The starting design was a nanobody modelled against pyridoxamine 5'-phosphate oxidase from Streptomyces, with its three CDR loops spread over a patch of helix, strand and loop.

Target: MYANDGFRELDRQECLQLLAKVPVGRIVHTRQALPAVLPVNFALDGDGTVLLRTSAASELVRAIHGSVVAFEADQVDPDTQSGWSVVVTGAATVVTDAAEHERLVRTGPRSWAPAPHEVFVRIAPELVTGRELVGGRSLYGLTP

Starting design: EVQLVESGGGLVQAGGSLRLSCVASGIDIEYHWVAWYRQPPGNERDWVATIGGDMTFYADSVKGRFTVSRDNAKNTLYLQMNSLEPEDTATYYCWDQNSAIWGQGTLVTVSS

Structure prediction before any mutation:
């Protein structure tokens, strides 16, 4: 598995554990027929759902509500040439249920840039993929 | 505000056991992904164990010896450390993913 290729494909449980190590990722979506990428802080819900907390009026909420998006997080150490990346692909939905919203106010991610009238966005972990780069190796010609 | 306070560290002989506690305030750890890390003297902080939902995860170096758990009524995260080795010597920290807050740490010294 770790022979000389320098990359290891991660299973779903490994991916979730790694996502839990960082507080920031990138949401990837389509905006006006082009790829769009935005850094966002996030947290995991107990079932591995990705949670965002953002302004209800934000362009992001309008762009992603009801669509399939990708969410990526990583941690890379260039000195050791090691690290990992994880991509969660799934439907993004705005939480509209009042009881669920109230629960997420108590238990969900904290806002790093608070705004009035915040909402929560869930990204379902329908497809979770990831890979680990085991340090000190450069593997020309292998897939990313 | 969010605070994490570790306790239970100390000096223990190799082969011994120790239980660390991390008392949380300002969050409900039941709904969070929380983790133990450790920083050996002169080294970087290394991941030890994580609990999220019903799932637990362990670094290979501690698997089978350490158990992470929590008591939701006390809002407390635990790390049960058995069969301790000198290389387990470190300052142990708890970390909450949702808030990105670290505790202050508790020192564990394992003597041979």
């Amino acid at each position: 598995m770790y022979a000389n290729d320098g990359f290891r494909e991660l299973d779903r449980q490994e991916c979730l554990q790694l996502l839990a190590k960082v507080p920031v990722g990138r949401i990837v979506h389509t905006r006006q027929a082009l790829p769009a990428v935005l850094p966002v802080n996030f947290a995991l819900d107990g079932d591995g759902t990705v949670l965002l907390r953002t302004s209800a009026a934000s362009e992001l909420v309008r762009a992603i509500h009801g669509s399939v998006v990708a969410f990526e997080a990583d941690q890379v150490d260039p000195d050791t040439q090691s690290g990992w990346s994880v991509v969660v692909t799934g439907a993004a939905t705005v939480v509209t249920d009042a009881a669920e919203h109230e629960r997420l106010v108590r238990t969900g991610p904290r806002s790093w840039a608070p705004a009035p009238h915040e909402v929560f966005v869930r990204i379902a972990p329908e497809l979770v993929t990831g890979r680990e780069l085991v340090g000190g190796r450069s593997l020309y010609g292998l897939t990313p | 505000e969010v605070q994490l306070v570790e306790s239970g560290g100390g000096l223990v002989q190799a082969g011994g056991s120790l239980r660390l506690s991390c008392v949380a305030s300002g969050i409900d750890i039941e709904y969070h992904w929380v983790a133990w890390y450790r920083q050996p003297p002169g080294n970087e902080r290394d991941w030890v164990a994580t609990i999220g939902g019903d799932m637990t995860f362990y670094a290979d170096s501690v698997k089978g010896r350490f158990t992470v758990s929590r008591d939701n009524a006390k809002n407390t995260l635990y790390l049960q450390m058995n069969s301790l080795e000198p290389e387990d010597t470190a300052t142990y920290y708890c970390w909450d993913q949702n808030s990105a807050i670290w505790g202050q740490g508790t020192l564990v010294t394992v003597s041979s």

Numbering is sequential along each chain, and residues are the binder's unless assigned to the target. W33, W47, M55, F57 and W95 lay along the target's helix from Q13 to K21. Q97 hydrogen-bonded to nearby backbone, while D28, Y31, H32 and N98 met the target's R106 to G108 stretch. All structures and binding changes here were computed predictions, not measurements. Each mutant was made from the best design so far, the baseline.

In Y31L/Q97Y, the old Y31 had rested on target T107, and Q97 had hydrogen-bonded to the backbone of target L19, V22 and L44. Predicted binding was far worse, with no reliable pose. Tyrosine probably could not replace an amide that both donates and accepts several hydrogen bonds, though either change could have been responsible.

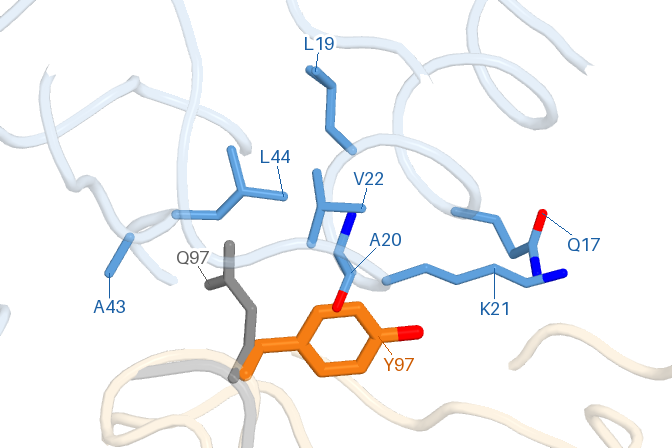
Q97Y overlaid on the earlier design's pose near target L19, V22 and L44, with the old side chain gray, the new one orange and target residues blue. Only one of the repeated predictions is pictured each time, with dashes for its possible hydrogen bonds; the description keeps to bonds found in a majority of the models.

M55I altered a CDR2 residue lying against target L16. This mutant was predicted to engage far less strongly than the baseline and could not be placed with confidence. Branched isoleucine may have lacked methionine's flexible reach.

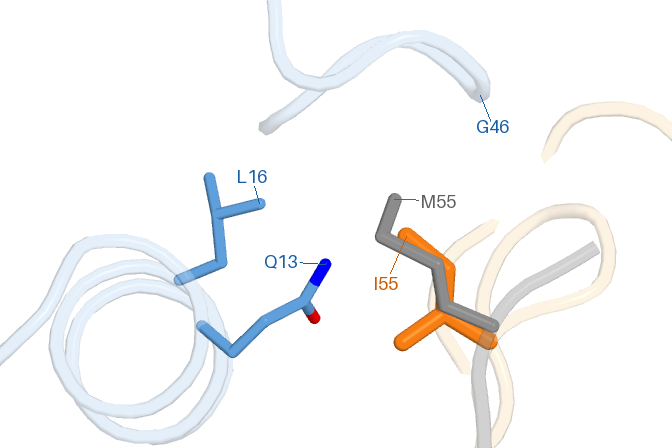
M55I beside target Q13, L16 and G46.

Y31D/Q97K put charges in place of the ring on target T107 and the backbone-binding glutamine. The mutant was expected to bind far less avidly, and its placement was uncertain. Lysine cannot accept hydrogen bonds, a plausible liability at 97, but the two changes were not separated.

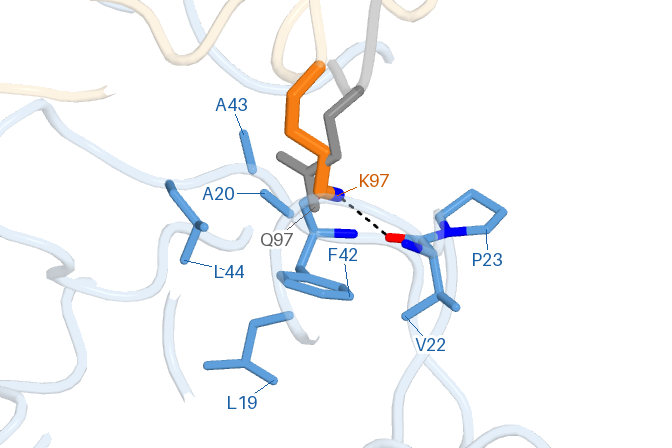
Q97K among target L19, V22, A43 and L44.

G52K added a long side chain where glycine had grazed target G46. Versus the baseline, modelled binding was far worse. No dependable pose emerged, perhaps because there was little room beside the target's loop.

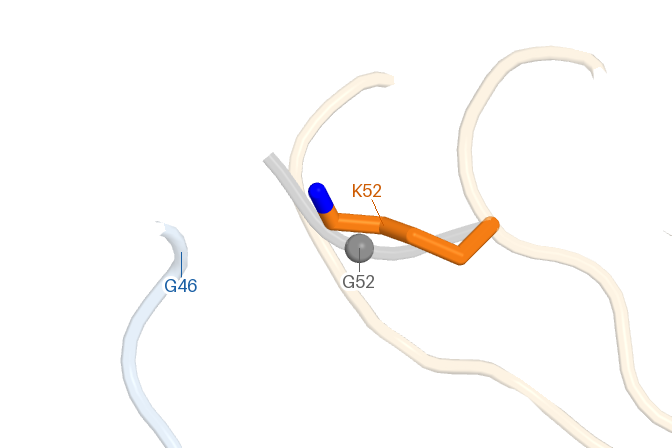
G52K next to target G46.

G26Q/S99G changed G26, which had no lasting contact, and S99, which brushed target R110. The prediction was better binding, and this mutant became the baseline. Q26 made no stable contact either, and G99 still only brushed the arginine, but Y31 gained a backbone-to-backbone hydrogen bond with target G46. The loops may have settled differently, though neither change could be credited alone.

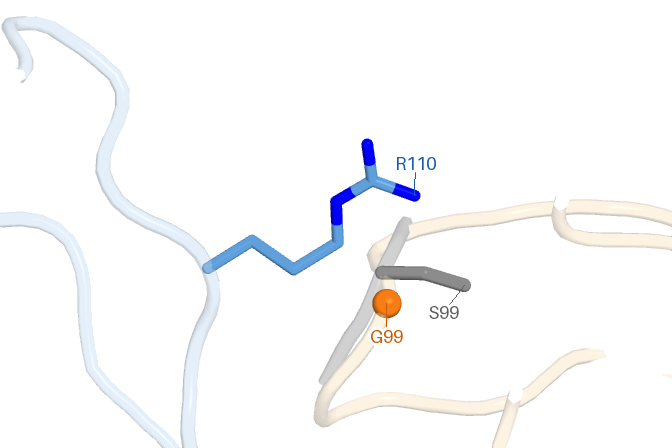
S99G beside target R110.

I27D placed an acid where isoleucine had skimmed target R106. In the model, it engaged about as strongly as the baseline and was not kept. D27 lightly touched target R106 and T107 without forming a salt bridge. Elsewhere, Y37 reached target T143 and P144, E44 paired with target R137, and N98 left target A43, so new contacts brought no clear net benefit.

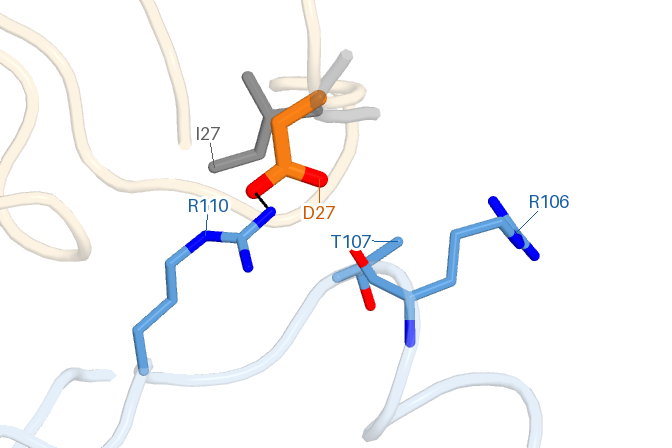
I27D near target R106, T107 and R110.

W33Y shrank a ring that covered target L16, A20 and L44 and hydrogen-bonded to the target's D45 backbone. The mutant was expected to bind less avidly than the baseline. Y33 lay against target A20 and L44 through G46, bonding to the G46 backbone, but missed target L16. The smaller ring apparently could not span the hydrophobic patch.

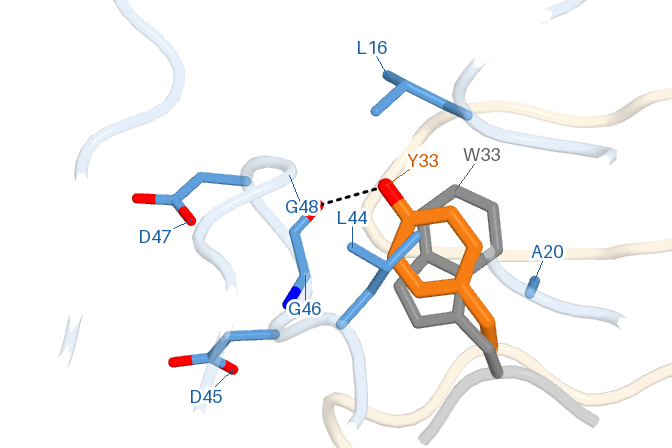
W33Y against target L16, A20, L44, D45 and G46.

M55I/G99E changed the methionine on target L16 and the glycine near target R110. Against the baseline, computed binding was far worse. E99 formed a salt bridge with that arginine, but I55 had no persistent contact, and F57 took up target L16. Given its earlier result alone, M55I probably contributed to the loss.

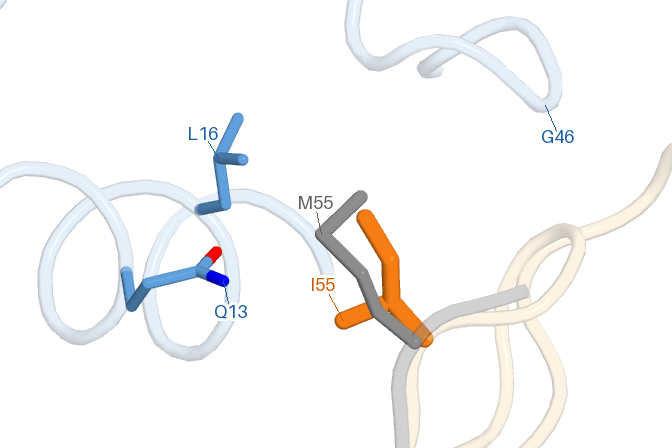
M55I with target Q13, L16 and G46.

D28Y/F57Y replaced the acid paired with target R106 and added a hydroxyl to the ring on target Q13 and Q17. Predicted binding fell steeply, leaving no trustworthy pose. Losing the salt bridge or crowding the helix could each have been the cause.

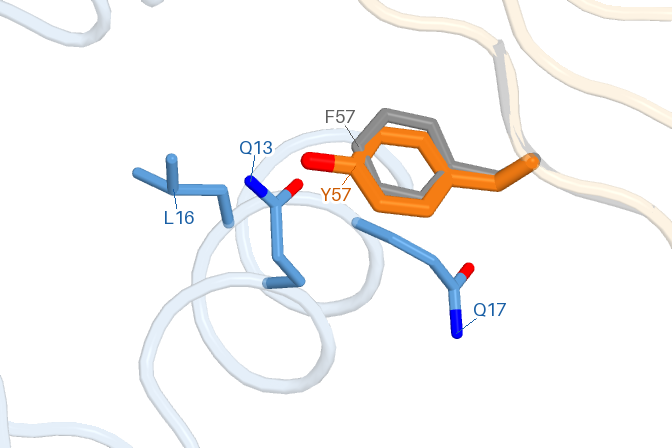
F57Y overlaid on the earlier design's pose beside target Q13, L16 and Q17.

G99E alone replaced the glycine that grazed target R110. It was modelled to engage less strongly than the baseline. The salt bridge to that arginine formed again, but N98 lost its packing against target G108, and E44 approached the like-charged target D77. The new charge pair may not have repaid those costs.

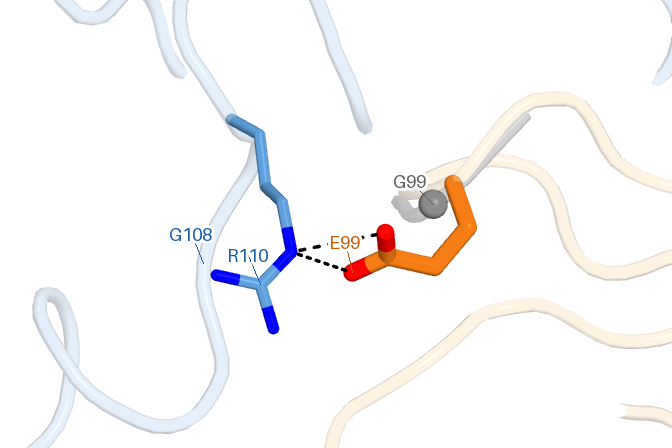
G99E near target G108 and R110.

W95I removed the CDR3 ring resting on target K21. This mutant was expected to bind far less avidly. I95 only grazed target P144, and Q97 lost its bonds to target L19 and V22, although G53 and N98 gained bonds to target backbone. Tryptophan seemed both to cover the lysine's hydrocarbon stem and to help position Q97.

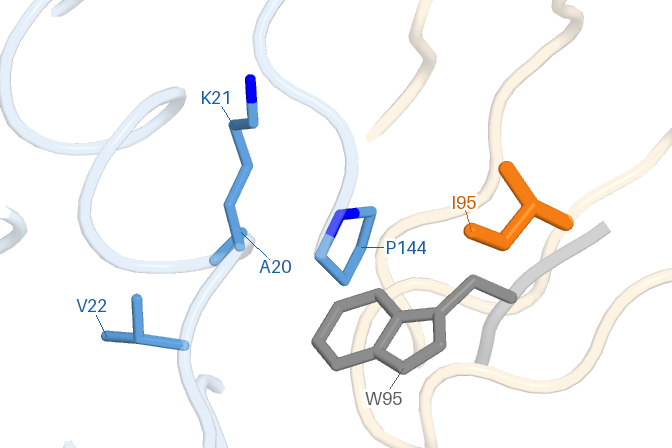
W95I with target A20, K21, V22 and P144.

W33Y/F57S reduced two aromatics, one on target L16, A20 and L44, the other on target Q13 and Q17. Versus the baseline, predicted binding was far worse. Y33 again missed target L16, and S57 kept only target Q17, while M55 picked up target Q13. The drop exceeded that of W33Y alone, suggesting that the F57 ring mattered too.

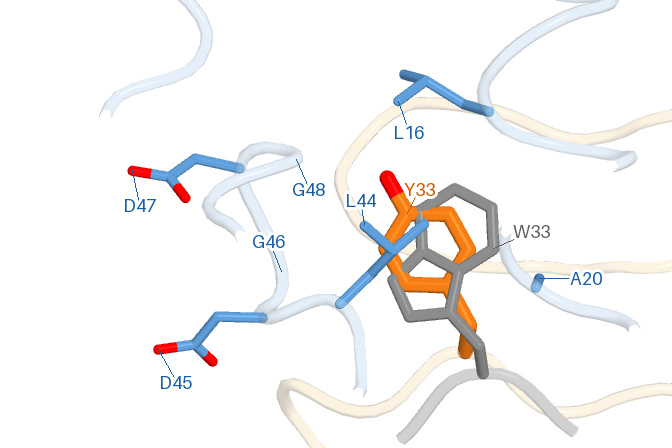
W33Y near target L16, A20 and L44.

W95E offered an acid in place of the ring on target K21. The computed result was far worse binding and no credible pose. The lysine apparently served better as a packing surface than as a charge partner.

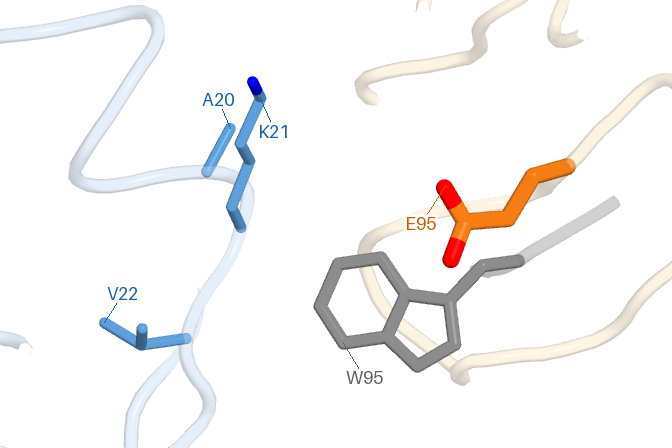
W95E beside target A20, K21 and V22.

G52W put the largest side chain where glycine had skimmed target G46. It was predicted to engage far less strongly than the baseline. W52 pressed against that target glycine, and W33 and Q97 gained contacts, but Y31, M55 and Q97 lost their respective interactions with target G46, L16 and L19. As with lysine, bulk here probably displaced the binder.

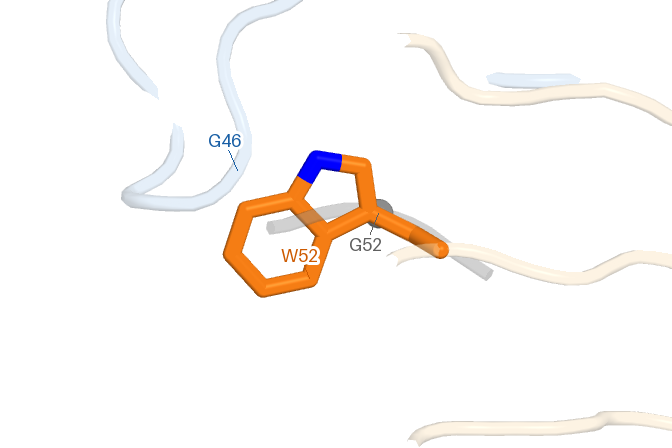
G52W next to target G46.

W95Y/N98L changed the ring on target K21 and an asparagine that touched target A43 and G108 and bonded to the target's T107 backbone. The mutant was expected to bind far less avidly, and its pose was unresolved. Leucine's side chain cannot hydrogen-bond, but the smaller ring could equally have been at fault.

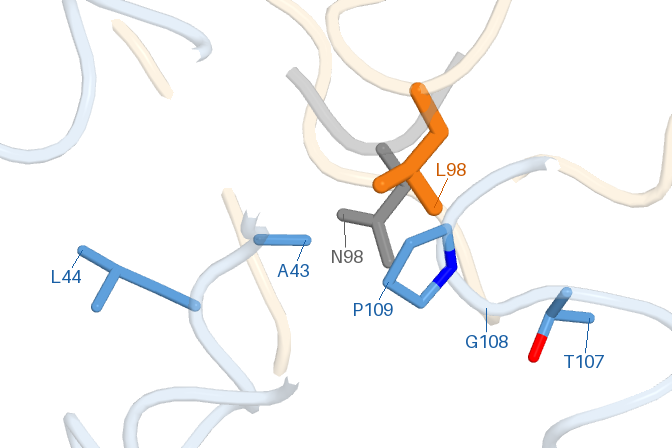
N98L among target A43, T107, G108 and P109.

W95F kept an aromatic at the position covering target K21. Compared with the baseline, modelled binding was far worse. F95 held no stable contact, N98 lost its grip on target T107 and G108, and D54 neared the like-charged target D47. Aromatic character alone seemed insufficient without tryptophan's size and shape.

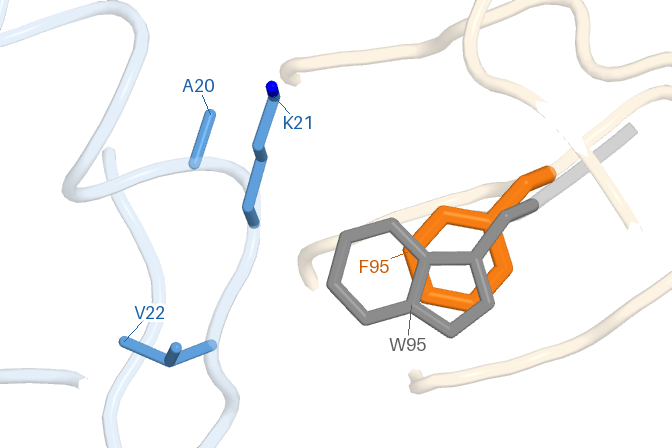
W95F beside target A20, K21 and V22.

W33F put a plain ring where tryptophan spanned target L16, A20 and L44 and bonded to target D45. Predicted binding was worse. F33 packed much as tyrosine had, missing target L16, and made no hydrogen bond. Since both smaller rings fell short, lost reach was the likelier explanation.

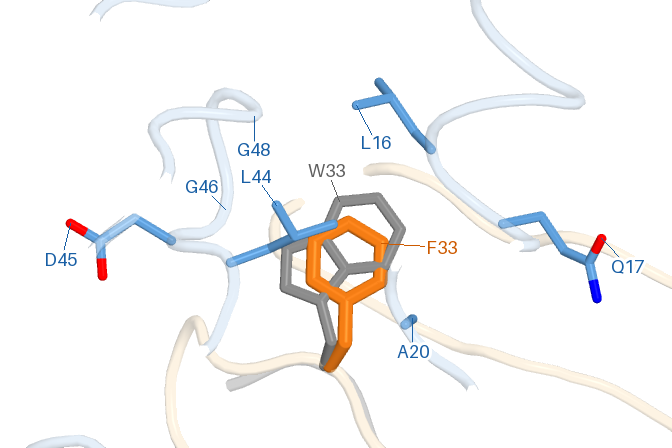
W33F against target L16, A20, L44, D45 and G46.

Y31K changed a residue whose backbone bonded to target G46. This mutant was predicted to engage more strongly and became the baseline. K31 kept that bond, and W33 and G53 also bonded to the target's G46 backbone, while the bonds from W33 to target D45 and from N98 to target T107 were lost. K31 sat near the like-charged target R103, so its own contacts did not explain the gain; better seating on the target's loop may have.

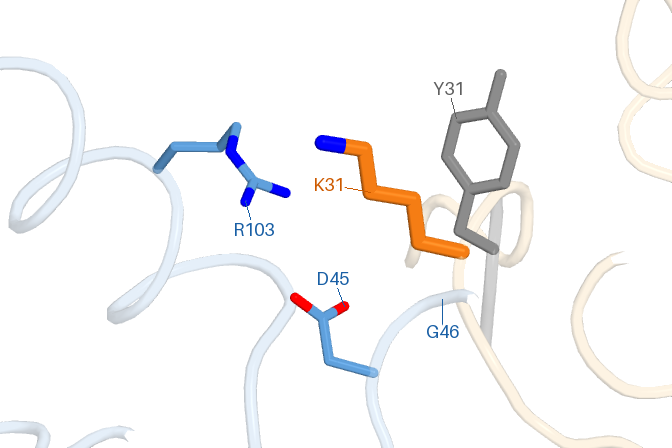
Y31K near target D45, G46 and R103.

The best design overall carried G26Q/Y31K/S99G. It had a confidently modelled interface and was predicted to bind far better than the start.

Final design: EVQLVESGGGLVQAGGSLRLSCVASQIDIEKHWVAWYRQPPGNERDWVATIGGDMTFYADSVKGRFTVSRDNAKNTLYLQMNSLEPEDTATYYCWDQNGAIWGQGTLVTVSS

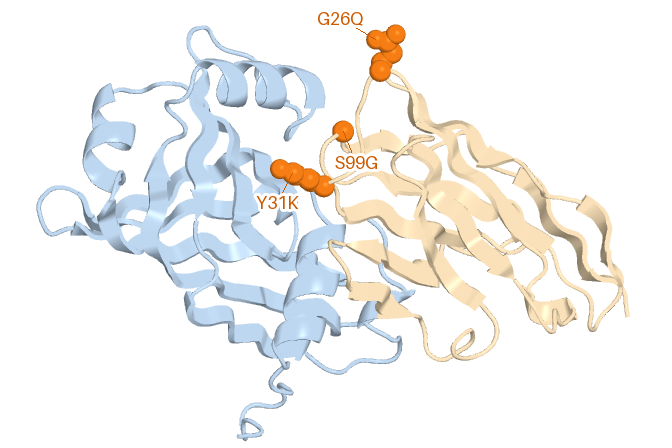
The final complex, with the target pale blue, the binder pale orange and side chains differing from the start as orange spheres.

For this target, the predictions favored broad hydrophobic cover of the helix: tryptophan at 33 across target L16, A20 and the neighboring strand's L44, tryptophan at 95 on target K21, flexible methionine at 55 and phenylalanine at 57. Polar recognition ran largely through target backbone, with Q97 bonding to target L19, V22 and L44, and K31, W33 and G53 converging on target G46. D28, Q97 and N98 looked worth retaining, although each was changed only alongside another residue. The predictions disfavored bulk at 52, smaller residues at 33 or 95, isoleucine at 55 and glutamate at 99, even with its salt bridge. The predicted gains came from changing peripheral loop residues while leaving the central side chains in place.